Antibody Fv design against an HPt domain-containing protein

Target, a bacterial HPt domain-containing protein: MEAINNLRSLGDEGDDTFLREIITIYLEDTPLRIADLKKSFHDGDKALFTRSAHTIKGSSANVGSSRVRSIAEQIEQRSKVEPIAGLADLIKELDQAYAEASKRLASYQV

Starting Fv: VH: QVQLQQSGAEVKKPGESLKISCKGSGYDFTYSFIGWVRQMPGKGLEWMGIIYVYSSSARYSPSFQGQVTISADKSISTAYMQWSSLKASDTAMYYCARLGGYDDDDYDEYIFTAFDIWGQGTMVTVSS VL: DIQMTQSPSTLSASVGDRVTITCRASQSIDDNLAWYQQKPGKAPKLLIYQASNLQSGVPSRFSGSESGTEFTLTISSLQPDDFATYYCQQTKSSPWTFGQGTKLEIK

Predicted complex (target, then binder):
């Protein structure tokens, strides 16, 4: 079952208002969290880096952004046990995964 | 260990306001959906609505739209149901419940299941 | 609104019996159906999701199946712990309506 259909089930038949609200908030917030992730990577701020990855992971599950969620989880887990400087490739993968997810979700923006 | 703990029983008079709570622990409450279910004495279950805690976006059953307010405070892992003016017909048990889910590796998607964790219920009695 | 009609309203059975409870949707809901068990004074407990998937920790004597808009909960060999009220719920579209319940009593 596709995650969009799960969100659609929370509304009346033929009414995407709730689905669109949830997706719109995700698309507005996630670029800000990715920007926080990139800034904290540059600044060496491990606490903000880990929190930003955690937020991206948590919010991505509910809108069907499974690849974004998976990469954010890897970033979060590794940031707790190794220096964040080594995670540049995962950040690049996250950015690409979000770009793909946002294209799929764009038609639902309010 | 994963649980939803609801506020205690309430005895109220018609016209009074009420706010009951549902506190989550043992899991990441912020990114969950919390549903509310009414059960009148001796009757079945009625779905009242649901809230996405992170955004505080709520959706109501048409039968309850305008009758109650569902809200959340993610900073303290708590969801709420609120009446501005109680009626005797609001006498019931009220449950909160978490919408469960899992990762589906075959489709690379997160899949909702059903209400997998329930609060213990809050009995609300409204009588003159 | 999608209506869910359960049958029977009350069912009497003995320990060891095979028991079936039926829920019919007023329109197609695909597999978007859950089954719950509720004992007096307790919150409902999820048994089955997506019509046939057993929730973690639920005994394997419980199973669910579907045919068109008709859904069946089966208990293969009734245990004393299974005397309760059972509810179905559709999750295809809002409102996520419940069936009216089936009370399973000891004979």
């Amino acid at each position: 079952m596709e995650a969009i259909n799960n969100l659609r089930s929370l509304g009346d038949e033929g009414d995407d208002t709730f689905l669109r609200e949830i997706i719109t908030i995700y698309l507005e917030d996630t670029p800000l969290r990715i920007a926080d992730l990139k800034k904290s990577f540059h600044d060496g701020d491990k606490a903000l880096f880990t929190r930003s990855a955690h937020t991206i992971k948590g919010s991505s599950a509910n809108v069907g952004s499974s690849r974004v969620r998976s990469i954010a989880e890897q970033i979060e887990q590794r940031s707790k046990v190794e220096p964040i400087a080594g995670l540049a490739d995962l950040i690049k993968e996250l950015d690409q995964a979000y770009a793909e997810a946002s294209k799929r979700l764009a038609s639902y923006q309010v | 260990q994963v649980q939803l703990q609801q506020s205690g029983a309430e005895v109220k008079k018609p016209g009074e306001s009420l706010k009951i709570s549902c506190k989550g622990s043992g899991y990441d409450f912020t990114y969950s959906f919390i549903g509310w279910v009414r059960q009148m004495p001796g009757k079945g279950l009625e779905w009242m609505g649901i809230i996405y805690v992170y955004s505080s976006s709520a959706r109501y059953s048409p039968s309850f739209q305008g009758q109650v307010t569902i809200s959340a405070d993610k900073s303290i892992s708590t969801a709420y149901m609120q009446w501005s003016s109680l009626k005797a017909s609001d006498t019931a048990m009220y449950y909160c419940a978490r919408l469960g889910g899992y990762d589906d590796d075959d489709y690379d998607e997160y899949i909702f299941t059903a209400f997998d964790i329930w609060g213990q219920g809050t009995m609300v009695t409204v009588s003159s | 609104d999608i209506q869910m009609t359960q049958s029977p309203s009350t069912l009497s059975a003995s320990v060891g019996d095979r028991v079936t409870i039926t829920c019919r949707a007023s329109q197609s809901i695909d597999d978007n159906l859950a089954w719950y068990q509720q004992k007096p004074g307790k919150a409902p407990k999820l048994l089955i999701y997506q019509a046939s998937n057993l929730q973690s920790g639920v005994p394997s004597r419980f199973s669910g199946s579907e045919s068109g808009t008709e859904f069946t909960l089966t208990i293969s060999s009734l245990q004393p712990d299974d005397f309760a009220t059972y509810y179905c719920q559709q999750t295809k579209s809002s409102p996520w309506t419940f069936g009216q319940g089936t009370k399973l009593e000891i004979k």

Binder residues are marked HC (heavy chain) or LC (light chain), unmarked residues are the target's, and numbering is sequential along each chain. The largely helical site includes hydrophobic L7, L10, F18, I22 and I25, a loop from G11 to D15, and a more polar stretch from H54 to R69. All structures and binding effects here are inferred by computation, not observed.

1. Q: HC Y31 lies against T55, G58 and S59, HC A58 grazes F18, and LC Q27 hydrogen-bonds E13. Does HC Y31S + HC A58W + LC Q27Y enhance predicted affinity over the starting design? A: No, it is diminished, and the start remains the working design. The serine loses T55 and S59, and the E13 bond disappears. Either loss may matter.

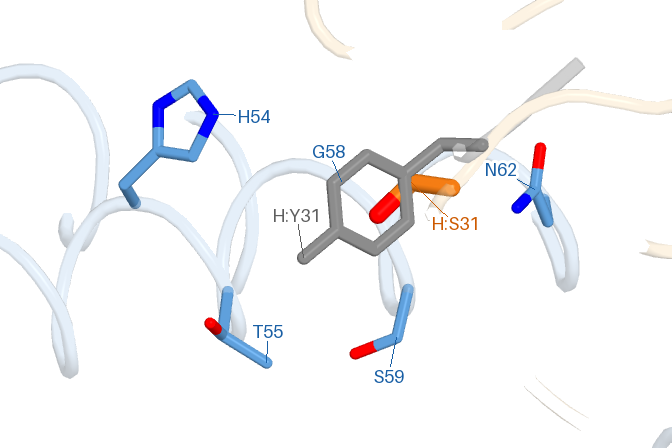
HC Y31S beside T55, G58 and S59, with the old side chain gray, the new one orange and target residues blue. Each close-up shows one of several predicted models, with close polar atoms joined by dashes; the text follows the consensus of the predictions, so the two can differ.

2. Q: HC Y31 covers T55, G58 and S59, while HC E109 hydrogen-bonds E2, A3 and S66. How does HC Y31F + HC E109I affect recognition? A: Predicted recognition improves, and both changes are kept. Phenylalanine preserves the tyrosine's contacts, suggesting the hydroxyl is dispensable. Isoleucine rests against E2 without those hydrogen bonds, so the contacts leave the gain unexplained.

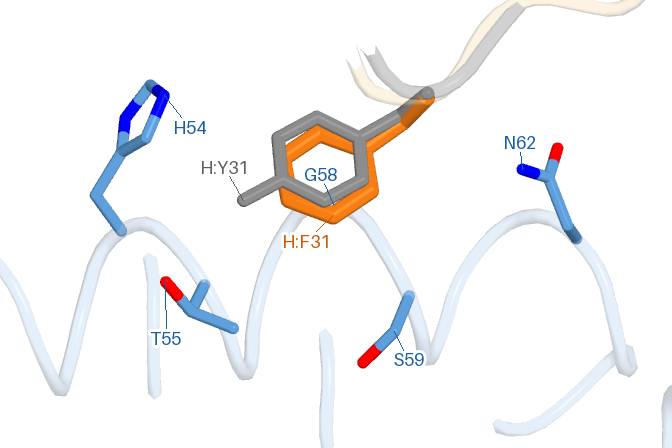
HC Y31F with T55, G58, S59 and N62.

3. Q: HC F33 contacts L7, L10, I22 and N62, HC Y110 contacts A61, and LC S94 shares backbone bonds with S9 and G11. Does HC F33T + HC Y110S + LC S94V gain or lose affinity? A: It loses much predicted affinity and is dropped. Valine keeps the backbone bonds and adds L10, so the packing lost with the two rings is the likelier cause.

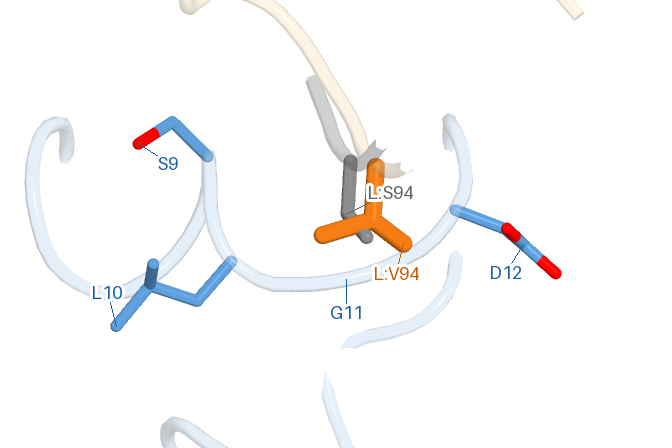
LC S94V with S9, L10 and G11.

4. Q: HC Y52 packs against I22 and N62 and hydrogen-bonds N62, while HC A58 brushes F18. Does HC Y52L + HC A58V compromise binding? A: Yes, modelled binding is compromised, and the working design stands. Valine still only brushes F18. Leucine keeps the packing but cannot supply the N62 bond, a plausible cost.

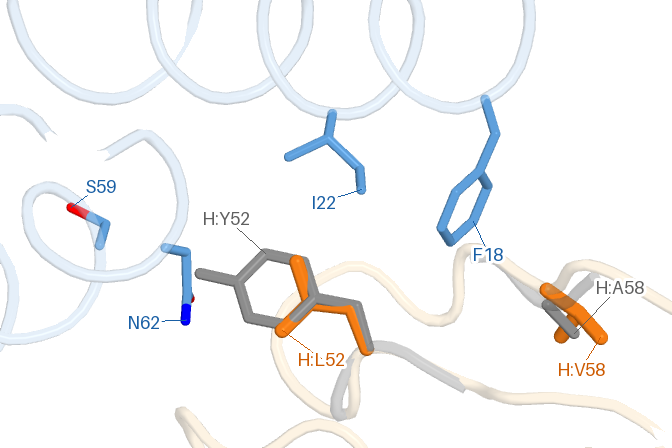
HC Y52L + HC A58V with F18, I22 and N62.

5. Q: LC T91 lightly touches S9. Does LC T91I enhance affinity? A: No, predicted affinity is diminished, so threonine stays. Isoleucine engages S9 no further, and LC W96 stops packing there, perhaps disturbed by the bulkier side chain.

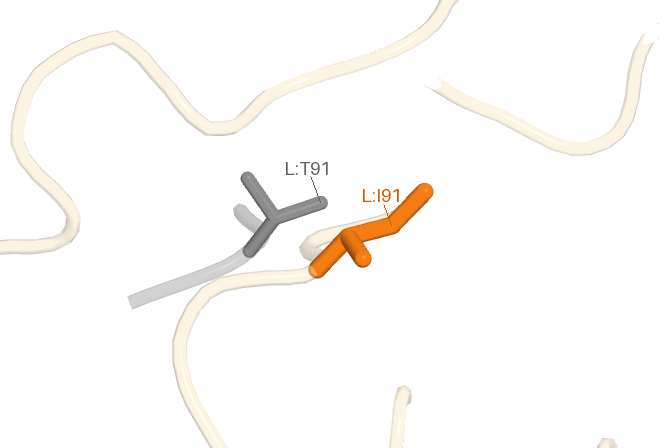
LC T91I, with no target residue near enough to draw.

6. Q: HC F33 meets L7, L10, I22 and N62, and HC D103 salt-bridges R69. What does HC F33Y + HC D103A do to recognition? A: Computed recognition suffers, and neither change is kept. Tyrosine hydrogen-bonds N62 but leaves L7 and I22, while HC Y52 loses its own N62 bond. The hydroxyls may compete, though the vanished R69 bridge could also count.

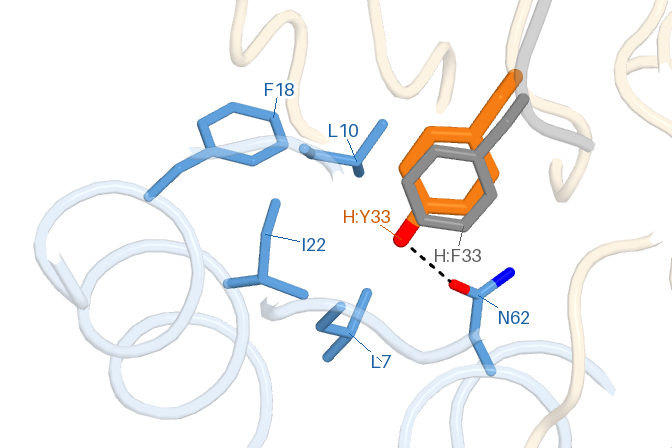
HC F33Y with L7, L10, I22 and N62.

7. Q: HC Y110 contacts A61, LC S94 bonds to S9 and G11, and LC W96 bonds to S9 while covering S9 and L10. Does HC Y110W + LC S94W + LC W96Q gain or lose affinity? A: It loses predicted affinity and is discarded. HC W110 trades A61 for a backbone bond to N6. LC W94 adds L10 and D12 but loses the G11 bond, and LC Q96 keeps only the S9 bond. The new contacts apparently cannot replace the old.

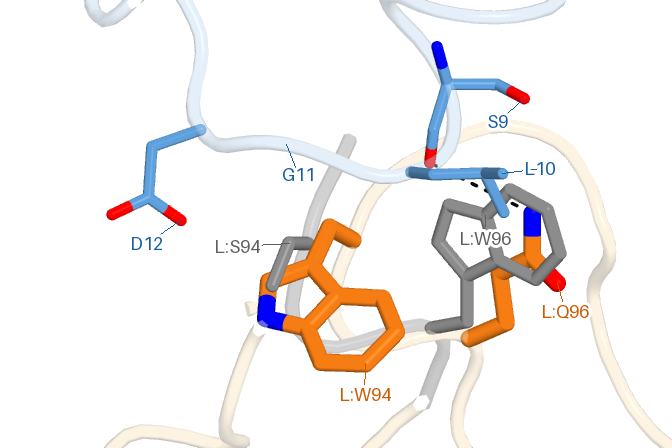
LC S94W + LC W96Q with S9 through D12.

8. Q: HC L99 has no stable contact, the HC D108 backbone bonds to S66, and LC S93 skims S9, G11 and E13. Does HC L99I + HC D108G + LC S93N compromise binding? A: No, predicted binding strengthens, and all three join the working design. Asparagine hydrogen-bonds the G11 backbone and packs against D12 and E13. Isoleucine and glycine make little contact, but HC I111 and HC T113 now engage N6, possibly because their loop resettles. No single change can be credited.

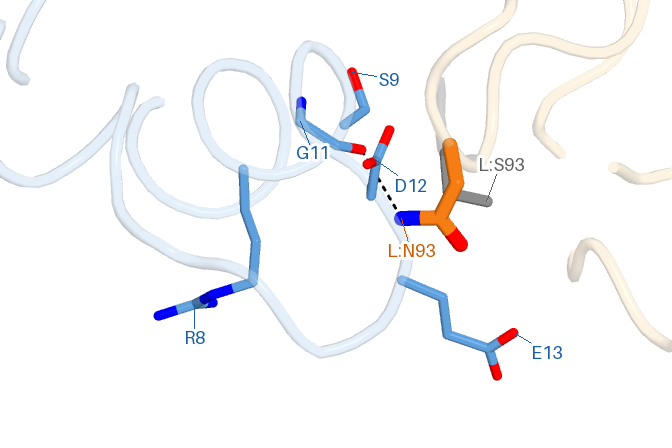
LC S93N with G11, D12 and E13.

9. Q: HC Y107 grazes R69, and LC N93 engages G11, D12 and E13. Does HC Y107D + LC N93S enhance affinity? A: No, predicted affinity is comparable, and the working design stands. Aspartate finds no lasting partner, and serine keeps only E13. The asparagine's extra contacts may therefore be worth little, unless the changes offset each other.

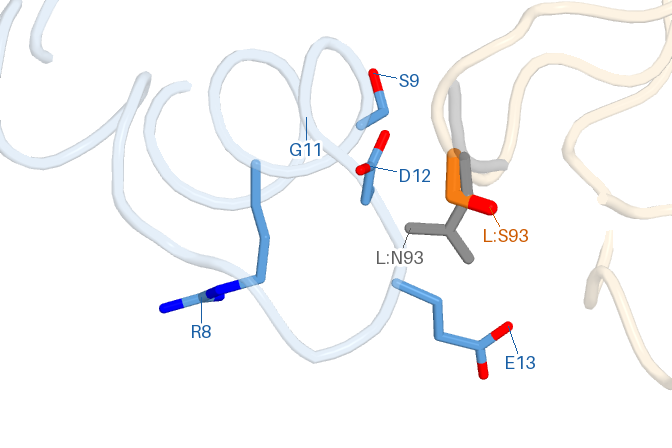
LC N93S with G11, D12 and E13.

10. Q: HC S57 sits against F18 and hydrogen-bonds E21, while LC S94 pairs with the S9 and G11 backbones. How does HC S57N + LC S94R affect recognition? A: Modelled recognition suffers greatly, and both are dropped. Arginine salt-bridges D12 and bonds to L10 and G11, but the backbone pairing goes, as does the bond from LC N93 to G11. HC N57 scarcely contacts F18 or E21. One or both positions may need a small residue.

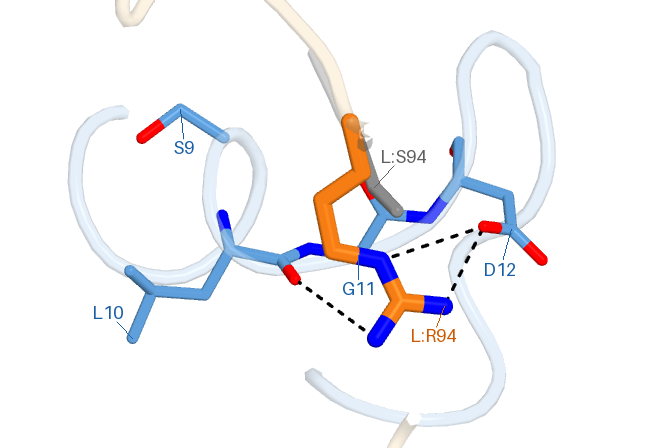
LC S94R with L10, G11 and D12.

11. Q: HC Y52 contacts I22 and N62, HC S55 contacts I25, and HC G108 skims R69. Does HC Y52L + HC S55K + HC G108N gain or lose affinity? A: Predicted affinity falls steeply, and the variant is set aside. Lysine adds a D29 salt bridge and asparagine still skims R69, but leucine loses N62 entirely and HC S57 leaves F18. These losses probably outweigh the new charge pair.

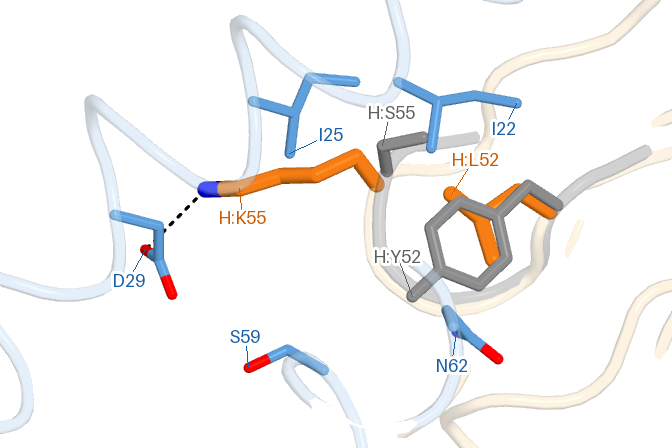
HC Y52L + HC S55K with I22, I25, D29 and N62.

12. Q: HC Y107 only brushes R69. Does HC Y107L compromise binding? A: No, computed binding is about the same, and tyrosine stays. Leucine merely grazes S66, suggesting a peripheral position.

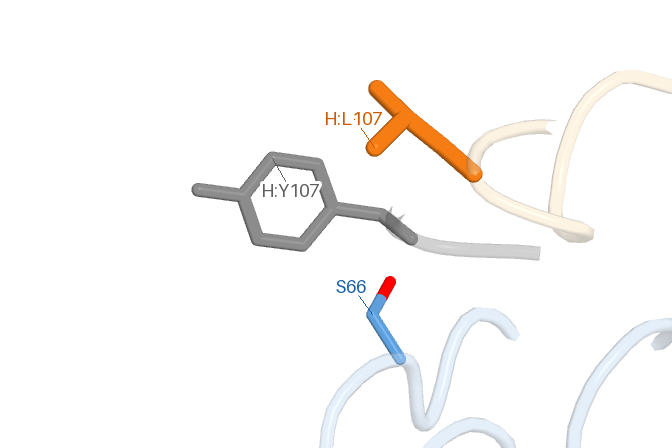
HC Y107L with S66.

13. Q: HC F112 now makes only glancing contact with N6. Does HC F112N enhance affinity? A: Yes, predicted affinity is enhanced, and the change is kept. Asparagine touches N6 just as lightly, while HC I111 stops packing against N6 and LC N93 against D12. The contacts do not explain this gain.

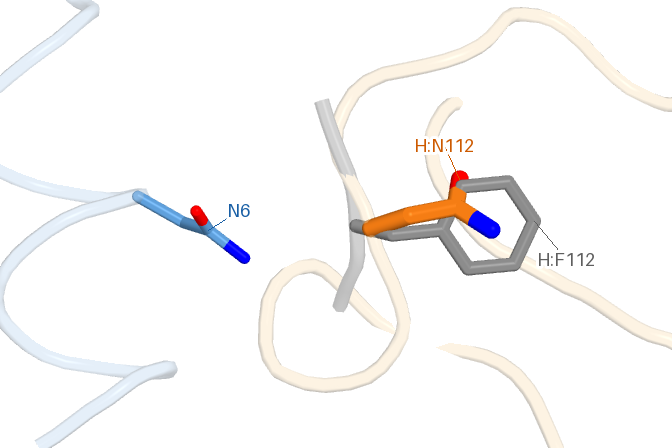
HC F112N with N6.

14. Q: HC Y52 engages I22 and N62, HC R59 bonds to L10, salt-bridges D12 and contacts F18, and the LC T91 backbone now bonds to S9. What does HC Y52P + HC R59L + LC T91I do to recognition? A: Predicted recognition suffers severely, and none is kept. Proline packs against F18 and I22, and leucine against L10 and F18, but the polar links at all three positions vanish. Hydrophobic contact seems a poor substitute here.

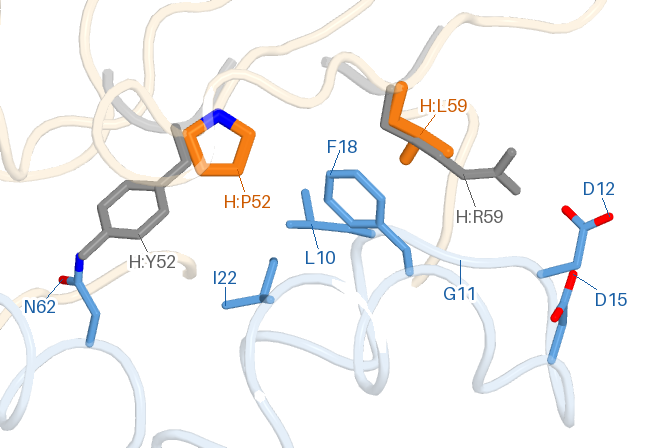
HC Y52P + HC R59L with L10, D12, F18, I22 and N62.

15. Q: HC Y110 now lies against A3, A61 and R69 and hydrogen-bonds R69, while LC Q50 bonds to E2. Does HC Y110V + LC Q50Y gain or lose affinity? A: It loses predicted affinity and is dropped. LC Y50 bonds to N6 instead of E2. Valine only grazes N6, probably lacking the ring's reach, though either change could be responsible.

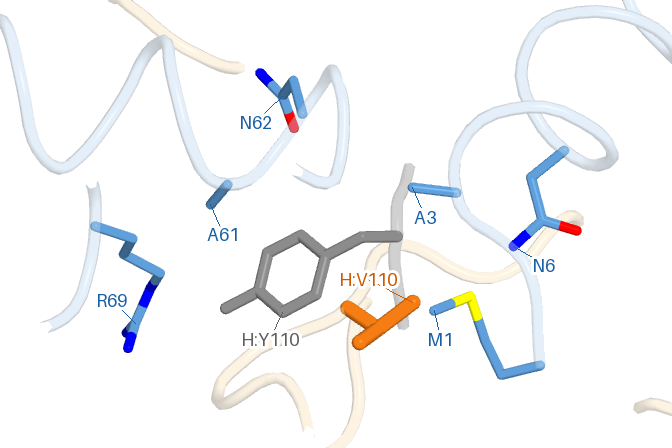
HC Y110V with A3, N6, A61 and R69.

The best design carries HC Y31F + HC L99I + HC D108G + HC E109I + HC F112N + LC S93N. It is predicted to bind far better than the start, with a confidently modelled interface.

Final Fv: VH: QVQLQQSGAEVKKPGESLKISCKGSGYDFTFSFIGWVRQMPGKGLEWMGIIYVYSSSARYSPSFQGQVTISADKSISTAYMQWSSLKASDTAMYYCARIGGYDDDDYGIYINTAFDIWGQGTMVTVSS VL: DIQMTQSPSTLSASVGDRVTITCRASQSIDDNLAWYQQKPGKAPKLLIYQASNLQSGVPSRFSGSESGTEFTLTISSLQPDDFATYYCQQTKNSPWTFGQGTKLEIK

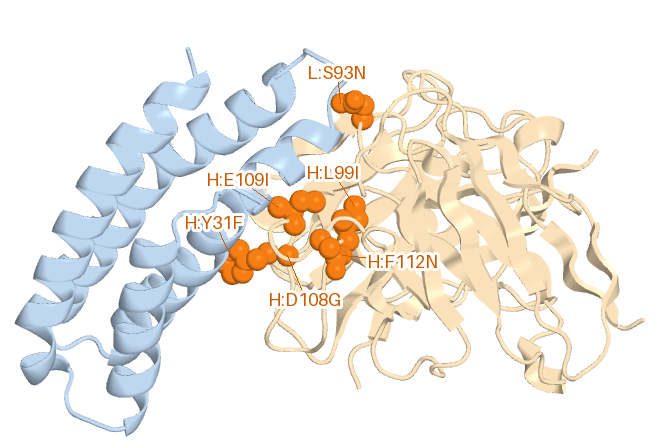
The final complex, with the target pale blue, the binder pale orange and side chains that differ from the start as orange spheres.

The predictions favor an aromatic core: phenylalanine at HC 31 over T55, G58 and S59, phenylalanine at HC 33 against L7 and L10, tyrosines at HC 52 and HC 110 bonding to N62 and R69 respectively, and tryptophan at LC 96 on S9 and L10. Around it, they favor polar links from HC S57 to E21, HC R59 to D12, and LC S94 to the S9 and G11 backbones. In the third heavy-chain loop, they favor asparagine over phenylalanine at HC 112, alongside HC G108 and HC I109, the latter packing against N6, L7 and N62.

They argue against isoleucine at LC 91, replacing the core rings with nonaromatic residues, and buying new salt bridges at the expense of existing hydrogen bonds. Apart from those at HC 112 and LC 91, these preferences come from combined changes and remain tentative.